Designing a minibinder against a bacterial RNA 2',3'-cyclic phosphodiesterase

The binder covers a surface of strands and loops on a bacterial RNA 2',3'-cyclic phosphodiesterase, where many arginines lie among aromatic and aliphatic side chains. It is a 63-residue minibinder that meets this surface mainly through a helix, with further contacts from its strands and loops. All structures and effects on binding described here come from computation, and none has been tested by experiment.

Target sequence: MAAIRSFICIDVPEEVKARIEAVQAKLKRVPADVSWTRPANVHLTVKFLGDVEEARVSILRAALDEIARGCAPFELVTGCGGIFPRADRPRVLWIGIRDERGALQALVTEVEDVLSRHGFAREPRPFTAHLTIGRVRSERSARELVRRFLAEEFPSYRFLVTQLILMRSDLRPEGALYTPLHIAPLQGHS

Starting binder sequence: RYISKNGALDLVFDYFPYDLFLYDYSVEDYYFDENDILYISVLKKSYKTGEKYKPLLIFDFNK

The predicted pose of the binder on its target:
């Protein structure tokens, strides 16, 4: 039976994507070997599911609707740039997300609770909200890029989260193709 | 069919999107067989322990 590579995510507004594109454009002037995330593909991952049996996708759609009924729309704020694992070992460039009222963490916890009841393994790692903007292919050539990225000022941007998305990922030679499998509007009351 | 080493590495990055802060990934070798199935020999090294793994990724772009 076919497996569908999938994850649960939050989309970000076009203004956030445009701000990320502008930062990427500045950083692209520096000679370095980076796989830059297409602005249209930028998202906030809530839970990676990996390969999901096609027959189980209906369970995920129903679970997202259950979660969304109990979750009110909430605000997030973009933060500063960061690097995984560390600045002296740069592999992932990201923009941070501030969860000022804890609503994102509460949503992540509810996702884990609901999905675990349906046999989806819990994520054992602490959740770190971030927007991946680039992945460094060679650390050797990245020193100046990292220096400029960490010195870059990222004015904060406040935005409203209104929906939770089940996303399909198809890996192609030209890059990842993302297709929504389900969109669950947040319908709860604060 | 052709893919560059950077293209192969990008597929590895996309395949392991939430392990990149735990493991350093590199491509040791890659090729297409006569059926256009891509094989990527990966070196996966833990940042914490230095332990090495060599997973084989297989992509069938005809499906």
């Amino acid at each position: 039976m076919a497996a569908i590579r999938s994850f649960i995510c939050i989309d970000v507004p076009e203004e956030v994507k445009a701000r990320i594109e502008a930062v990427q454009a500045k950083l692209k002037r520096v000679p370095a070997d980076v796989s830059w995330t297409r602005p249209a593909n930028v998202h906030l991952t809530v839970k990676f599911l990996g390969d999901v049996e096609e027959a189980r996708v209906s369970i995920l759609r129903a679970a997202l609707d259950e979660i969304a009924r109990g979750c009110a729309p909430f605000e997030l704020v973009t933060g500063c740039g960061g690097i995984f694992p560390r600045a002296d070992r740069p592999r992932v460039l990201w923009i941070g997300i501030r969860d000022e009222r804890g609503a994102l963490q509460a949503l992540v916890t509810e996702v884990e609770d609901v999905l675990s009841r349906h046999g989806f393994a819990r994520e054992p790692r602490p959740f770190t909200a971030h927007l991946t903007i680039g992945r460094v292919r060679s650390e050797r050539s990245a020193r100046e890029l990292v220096r400029r990225f960490l010195a870059e000022e990222f004015p904060s941007y406040r935005f409203l989260v209104t929906q939770l998305i089940l996303m399909r990922s198809d890996l192609r030679p030209e890059g990842a193709l993302y297709t929504p499998l389900h969109i669950a509007p947040l319908q709860g009351h604060s | 069919r052709y893919i560059s080493k950077n293209g192969a590495l990008d597929l590895v990055f996309d395949y392991f999107p939430y392990d990149l802060f735990l493991y350093d990934y590199s491509v040791e070798d890659y090729y297409f067989d006569e059926n256009d199935i891509l094989y990527i020999s990966v070196l996966k090294k833990s940042y914490k322990t230095g332990e090495k793994y060599k997973p084989l990724l297989i992509f069938d772009f005809n499906k």

Each step makes one or more replacements in the binder and is compared with the best design so far.

1. With L9M and Y47K, the modelled interaction gets much weaker. In the binder's helix, methionine 9 rests against target R137 as leucine did. In the loop, Y47 lay against target P85 and R89, whereas lysine loses that packing and brings a positive charge near target R89 and R91. Binder Y25 also loses its backbone hydrogen bond to R91. Repulsion is a plausible cause, though the two replacements cannot be separated. Neither is kept.

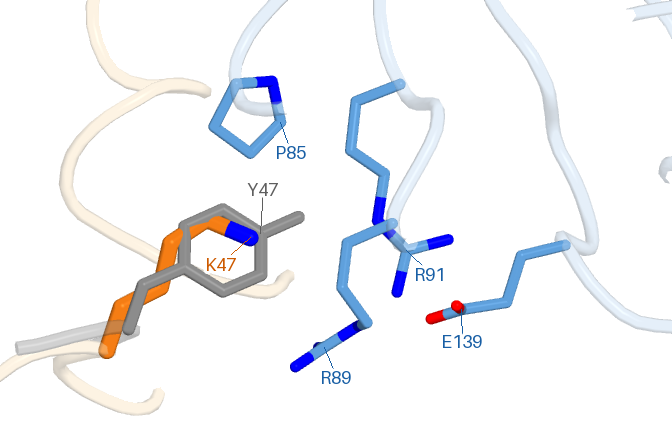
Y47K beside target P85, R89, R91 and E139, with the old side chain in gray, the new one in orange and target residues in blue. The close-ups each come from a single predicted structure, whose polar contacts are dashed; a bond that most other predictions lack is treated as absent in the text.

2. Y15E and L20R, both in the helix, leave the modelled interaction far weaker. Binder Y15 had touched target R5 and L171, and L20 had touched target V92 and R135. The variant cannot be placed reliably on the target, so its contacts are unknown. Exchanging largely nonpolar side chains for charged ones may be the problem, and the starting design stays.

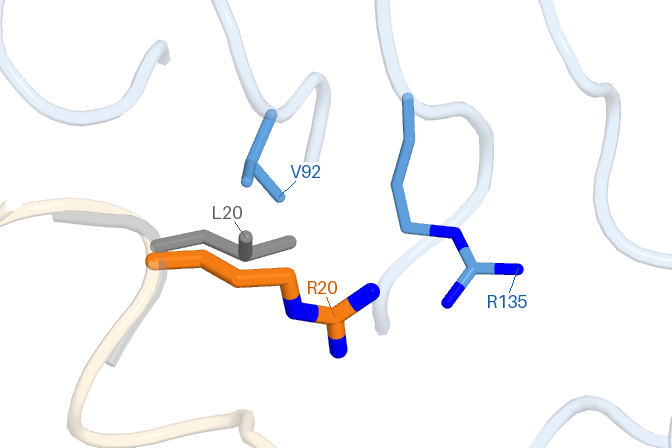
L20R near target V92 and R135, with the variant laid onto the earlier design's pose.

3. The helix replacements Y18H and F21P make the modelled interaction stronger. Histidine 18 gives up the tyrosine's hydrogen bond to target T45, keeps its contact with F48 and its backbone bond to R125, and adds hydrogen bonds to target E123 and R125. Proline 21 still touches target F84 but no longer reaches R125. The new polar contacts may help, although neither replacement is tested alone. Both are carried forward.

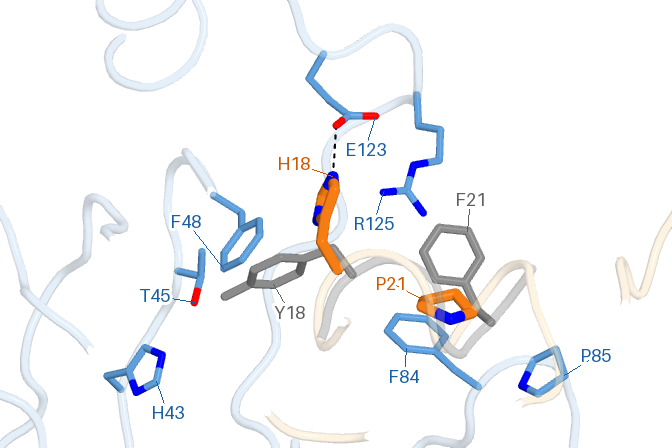
Y18H and F21P with target T45, F48, F84, E123 and R125.

4. The modelled interaction weakens sharply with L9W and F61A. Tryptophan 9 keeps the contact with target R137 and extends to R91, while binder N6 loses its hydrogen bond to target D33. In the binder's terminal loop, F61 had covered target R172 and P173, and alanine only grazes P173. Either the lost ring or the added bulk in the helix could be responsible. Both replacements are dropped.

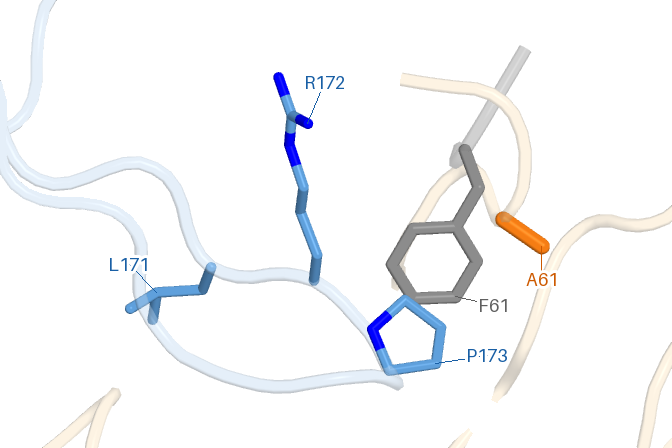
F61A next to target L171, R172 and P173.

5. Combining H18F with L22M gives a much weaker modelled interaction. The binder settles in a different position, where neither new residue holds a lasting contact. Gone are the contacts of H18 with target F48, E123 and R125, and of L22 with R125. A phenylalanine side chain cannot form the histidine's hydrogen bonds, which may matter, but methionine could share the blame. H18 and L22 stay.

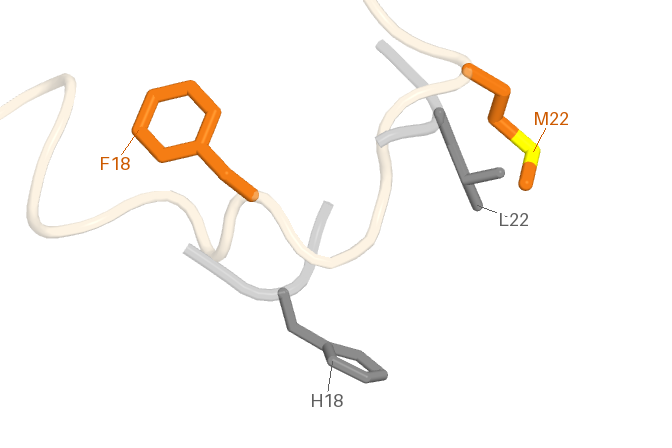
H18F and L22M, with the old binder laid onto the new pose and no target residue close enough to be drawn.

6. D14G alone weakens the modelled interaction. This helix aspartate formed a salt bridge with target R135 and leaned against L171, while glycine merely brushes target R5 and L171. Further along, binder H18 loses hydrogen bonds to target E123 and R125. The likely cost is the missing charge pair, perhaps compounded by glycine's tendency to loosen a helix. D14 is retained.

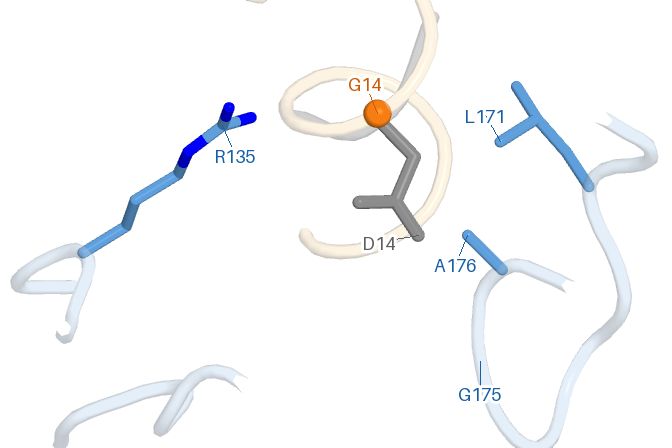
D14G with target R135, L171, G175 and A176.

7. After R1I and L22A, the modelled interaction is far weaker. At the binder's N-terminus, isoleucine sits against target P173, which arginine hardly reached. At position 22 in the helix, alanine gives up most of leucine's contact with target R125, although binder D19 gains a salt bridge to that arginine. Lost packing against R125 is a reasonable but unproven explanation, and the pair is not kept.

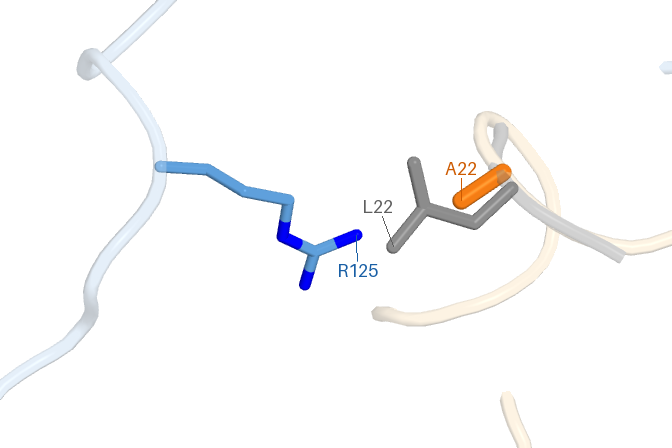
L22A beside target R125.

8. With P17E, the modelled interaction gets stronger. The helix proline touched target F48, and the glutamate instead forms a salt bridge with target R135, already the partner of binder D14. Binder D14 gains a backbone hydrogen bond to target R5 and D19 gains a salt bridge to R125, while Y15 stops resting against R5. Extra negative charge probably suits this basic patch, and removing proline may also relax the helix. E17 joins H18 and P21 in the best design so far.

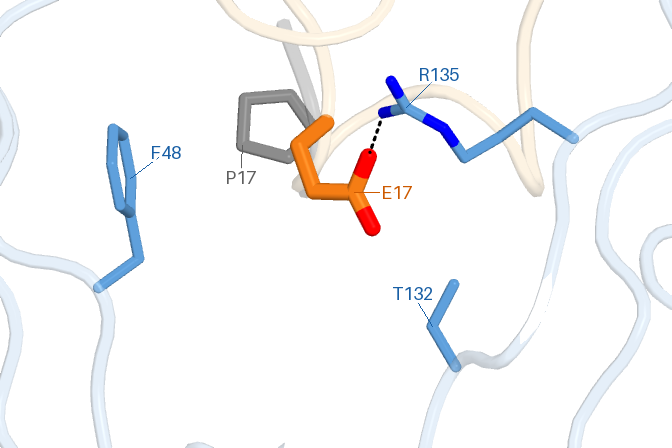
P17E among target F48, T132 and R135.

9. L20I makes the modelled interaction much weaker. Binder L20 lies against target R91 and V92, but isoleucine reaches only V92. Binder F13 also loses contact with R91, and the salt bridge from E17 to target R135 breaks. The two side chains have the same size and similar greasiness, so shape is the likely issue: isoleucine branches closer to the backbone and may fit poorly here. Leucine stays.

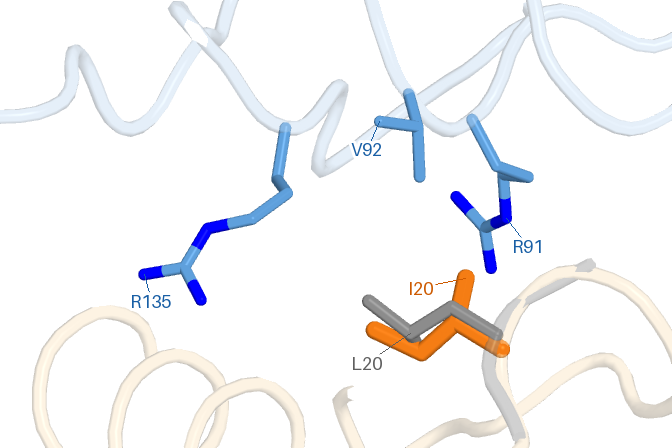
L20I with target R91, V92 and R135.

10. H18Y together with Y39H leaves the modelled interaction about the same. Tyrosine 18 touches target F48, E123 and R125, keeping the hydrogen bond to E123 and the backbone bond to R125 but losing the histidine's other bond to R125. Position 39, in a binder strand, has no persistent target contact with either residue. Position 18 thus seems to accept either polar ring, which cautions against crediting histidine alone for step 3. Neither replacement is adopted.

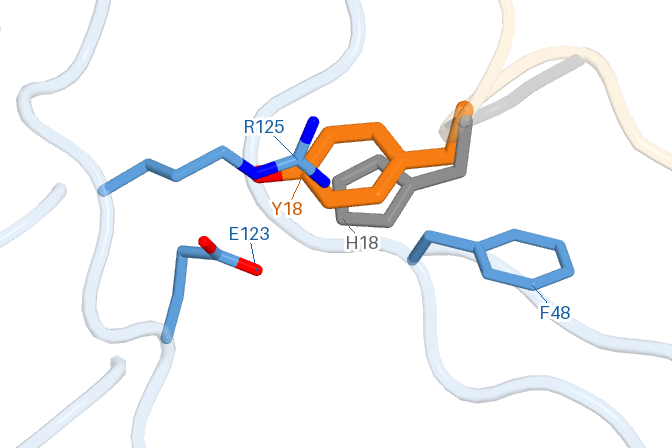
H18Y beside target F48, E123 and R125.

11. A weaker modelled interaction follows from L9E and P21L. Glutamate 9 still touches target R137 but places its charge near the acidic target D33. Leucine 21 keeps the proline's contact with target F84 and spreads to V92, T128 and H130, while binder F13 loses R91 and D14 loses its backbone bond to R5. Repulsion from D33 may outweigh the wider packing, or leucine may itself displace the helix. The best design so far stands.

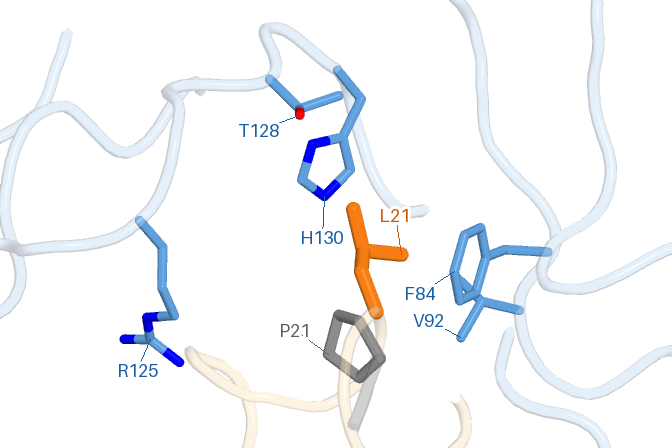
P21L with target F84, V92, R125, T128 and H130.

12. With Y15K and L20I, the modelled interaction again gets much weaker. Lysine 15 preserves the backbone hydrogen bond to target R5 and the contact with L171, but sets a positive charge beside R5. Isoleucine 20 once more touches target V92 and misses R91. Since L20I alone causes a large drop in step 9, this result says little about the lysine. Both are discarded.

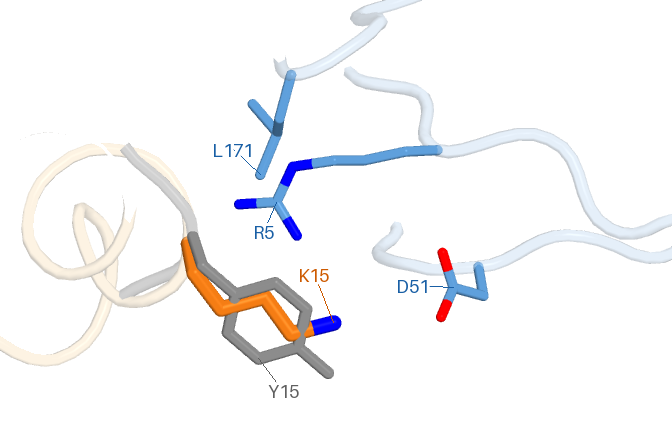
Y15K near target R5, D51 and L171.

13. Y25L has no clear effect on the modelled interaction. This binder strand residue hydrogen-bonds to target R91 through its backbone, and leucine does the same, which probably explains the tolerance. The salt bridge from binder D19 to target R125 disappears without evident cost. Y25 remains.

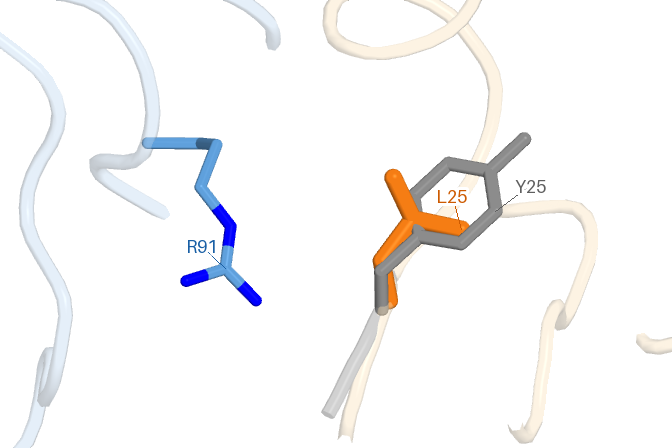
Y25L next to target R91.

14. The modelled interaction is essentially unchanged by F61Y. Both rings lie against target R172 and P173. A backbone hydrogen bond to R172 gives way to a hydrogen bond with the backbone of target L171, and binder L11 picks up contact with R172. The preserved ring packing seems to matter more than the added hydroxyl, and F61 stays.

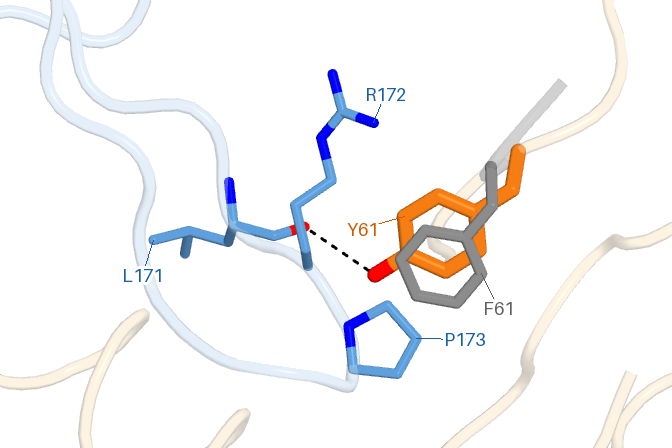
F61Y with target L171, R172 and P173.

15. Under F13D, the modelled interaction gets weaker. This helix phenylalanine spans target R91, R135, V136 and R137. Aspartate forms a salt bridge with R91 and a backbone hydrogen bond to R135, but no longer covers V136 or R137, and binder E17 loses its salt bridge to R135. Even among arginines, a small acid apparently cannot make up for a broad ring. F13 is kept.

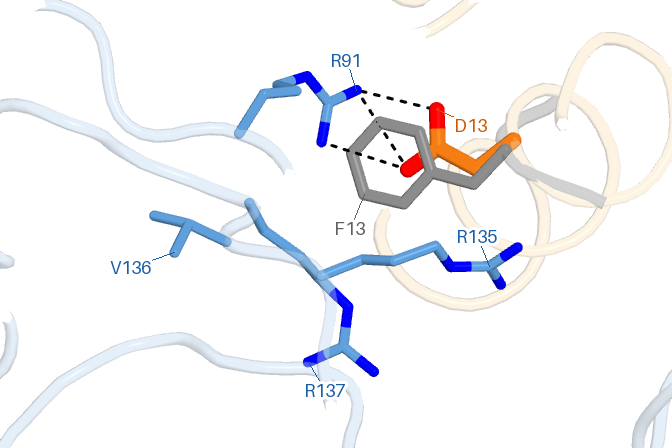
F13D among target R91, R135, V136 and R137.

16. L11F and F13R together weaken the modelled interaction. In the helix, phenylalanine 11 adds target R172 to leucine's contact with L171, while binder F59 loses its own contact with L171. Arginine 13 touches target R135 and hydrogen-bonds to the backbone of V136, but covers less than the ring did and sits near the positive R91. That fits a preference for an aromatic at 13, though crowding at 11 may contribute. Neither goes forward.

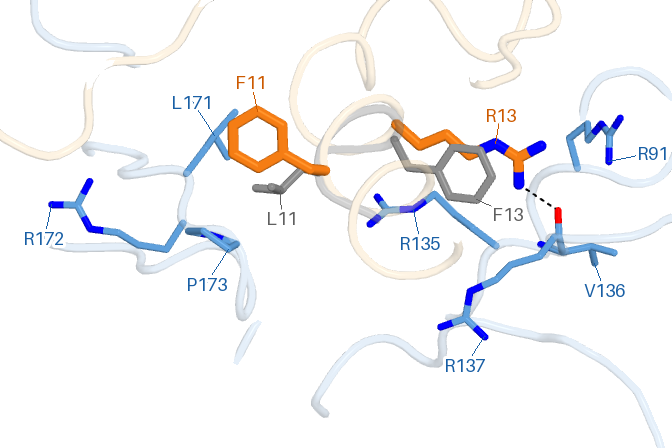
F13R and L11F with target R91, R135, V136, R137, L171 and R172.

17. L20Q leaves the modelled interaction far weaker. Glutamine keeps the contact with target V92 but loses R91, the binder moves on the surface, and binder Y25 loses its backbone bond to R91. As both a polar residue and the nonpolar isoleucine do poorly here, the site appears to need leucine's particular shape along with its nonpolar character. L20 is retained.

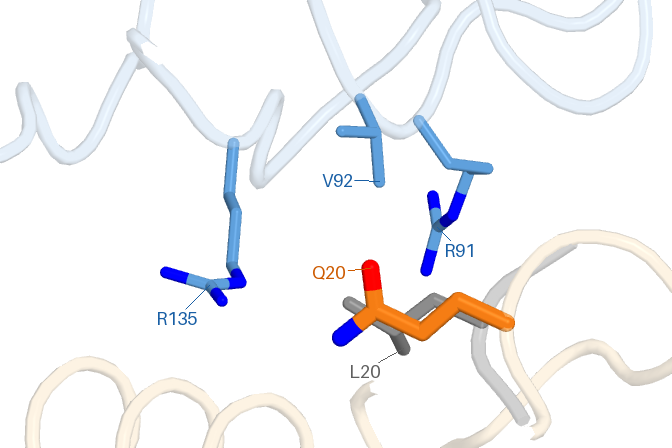
L20Q beside target R91, V92 and R135.

18. With F13Y, the modelled interaction holds about level. Tyrosine keeps the ring against target R91, R135 and R137, and adds hydrogen bonds to R91 and the backbone of V136. Hydrogen bonds from binder D10 to target S35 and from Y25 to R91 are lost, perhaps offsetting those additions. The result supports an aromatic at this position, and F13 stays.

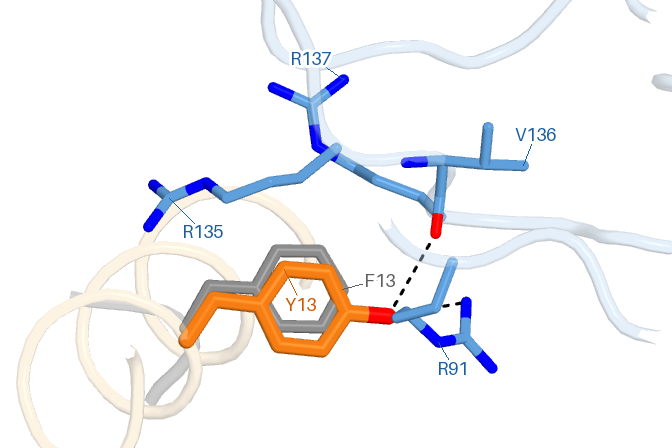
F13Y with target R91, R135, V136 and R137.

The best design overall is the one from step 8, carrying P17E, Y18H and F21P. Its modelled interaction is much stronger than that of the starting design, and its interface is predicted with confidence.

Final binder sequence: RYISKNGALDLVFDYFEHDLPLYDYSVEDYYFDENDILYISVLKKSYKTGEKYKPLLIFDFNK

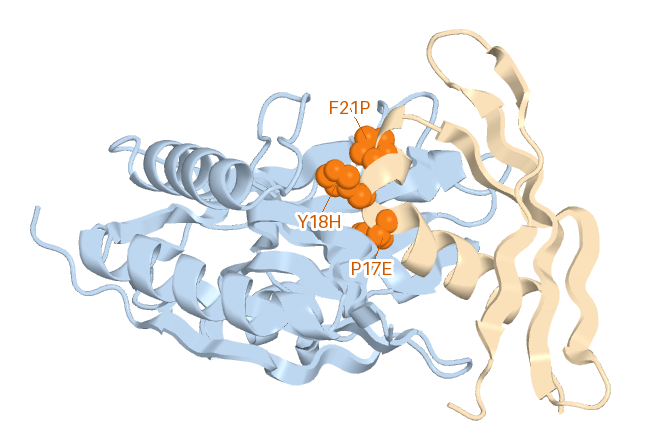
The whole final complex, with the target in pale blue, the binder in pale orange and the side chains that differ from the start as orange spheres.

For this target, the predictions favor a helix that combines well-placed acids with close packing against the arginines. The clearest evidence comes from single replacements. Binder position 20 is best as leucine, against target R91 and V92, and position 13 needs an aromatic ring, phenylalanine or tyrosine, across target R91, R135 and R137. Aspartate at 14 and glutamate at 17 supply the favored charge pairs with target R135.

Paired replacements give more tentative support to a polar ring at binder position 18 near target E123 and R125, proline at 21 against F84, and leucine at 22 against R125. They also favor keeping the aromatics at binder positions 47 and 61, which cover target P85 and R89, and R172 and P173, respectively. Position 25 contacts the target through its backbone and accepts leucine as well as tyrosine.

The predictions argue against isoleucine or glutamine at binder position 20, glycine at 14, and trading the ring at 13 for a charge. With less certainty, they discourage positive side chains beside the target's arginines and an acid at binder position 9, near target D33.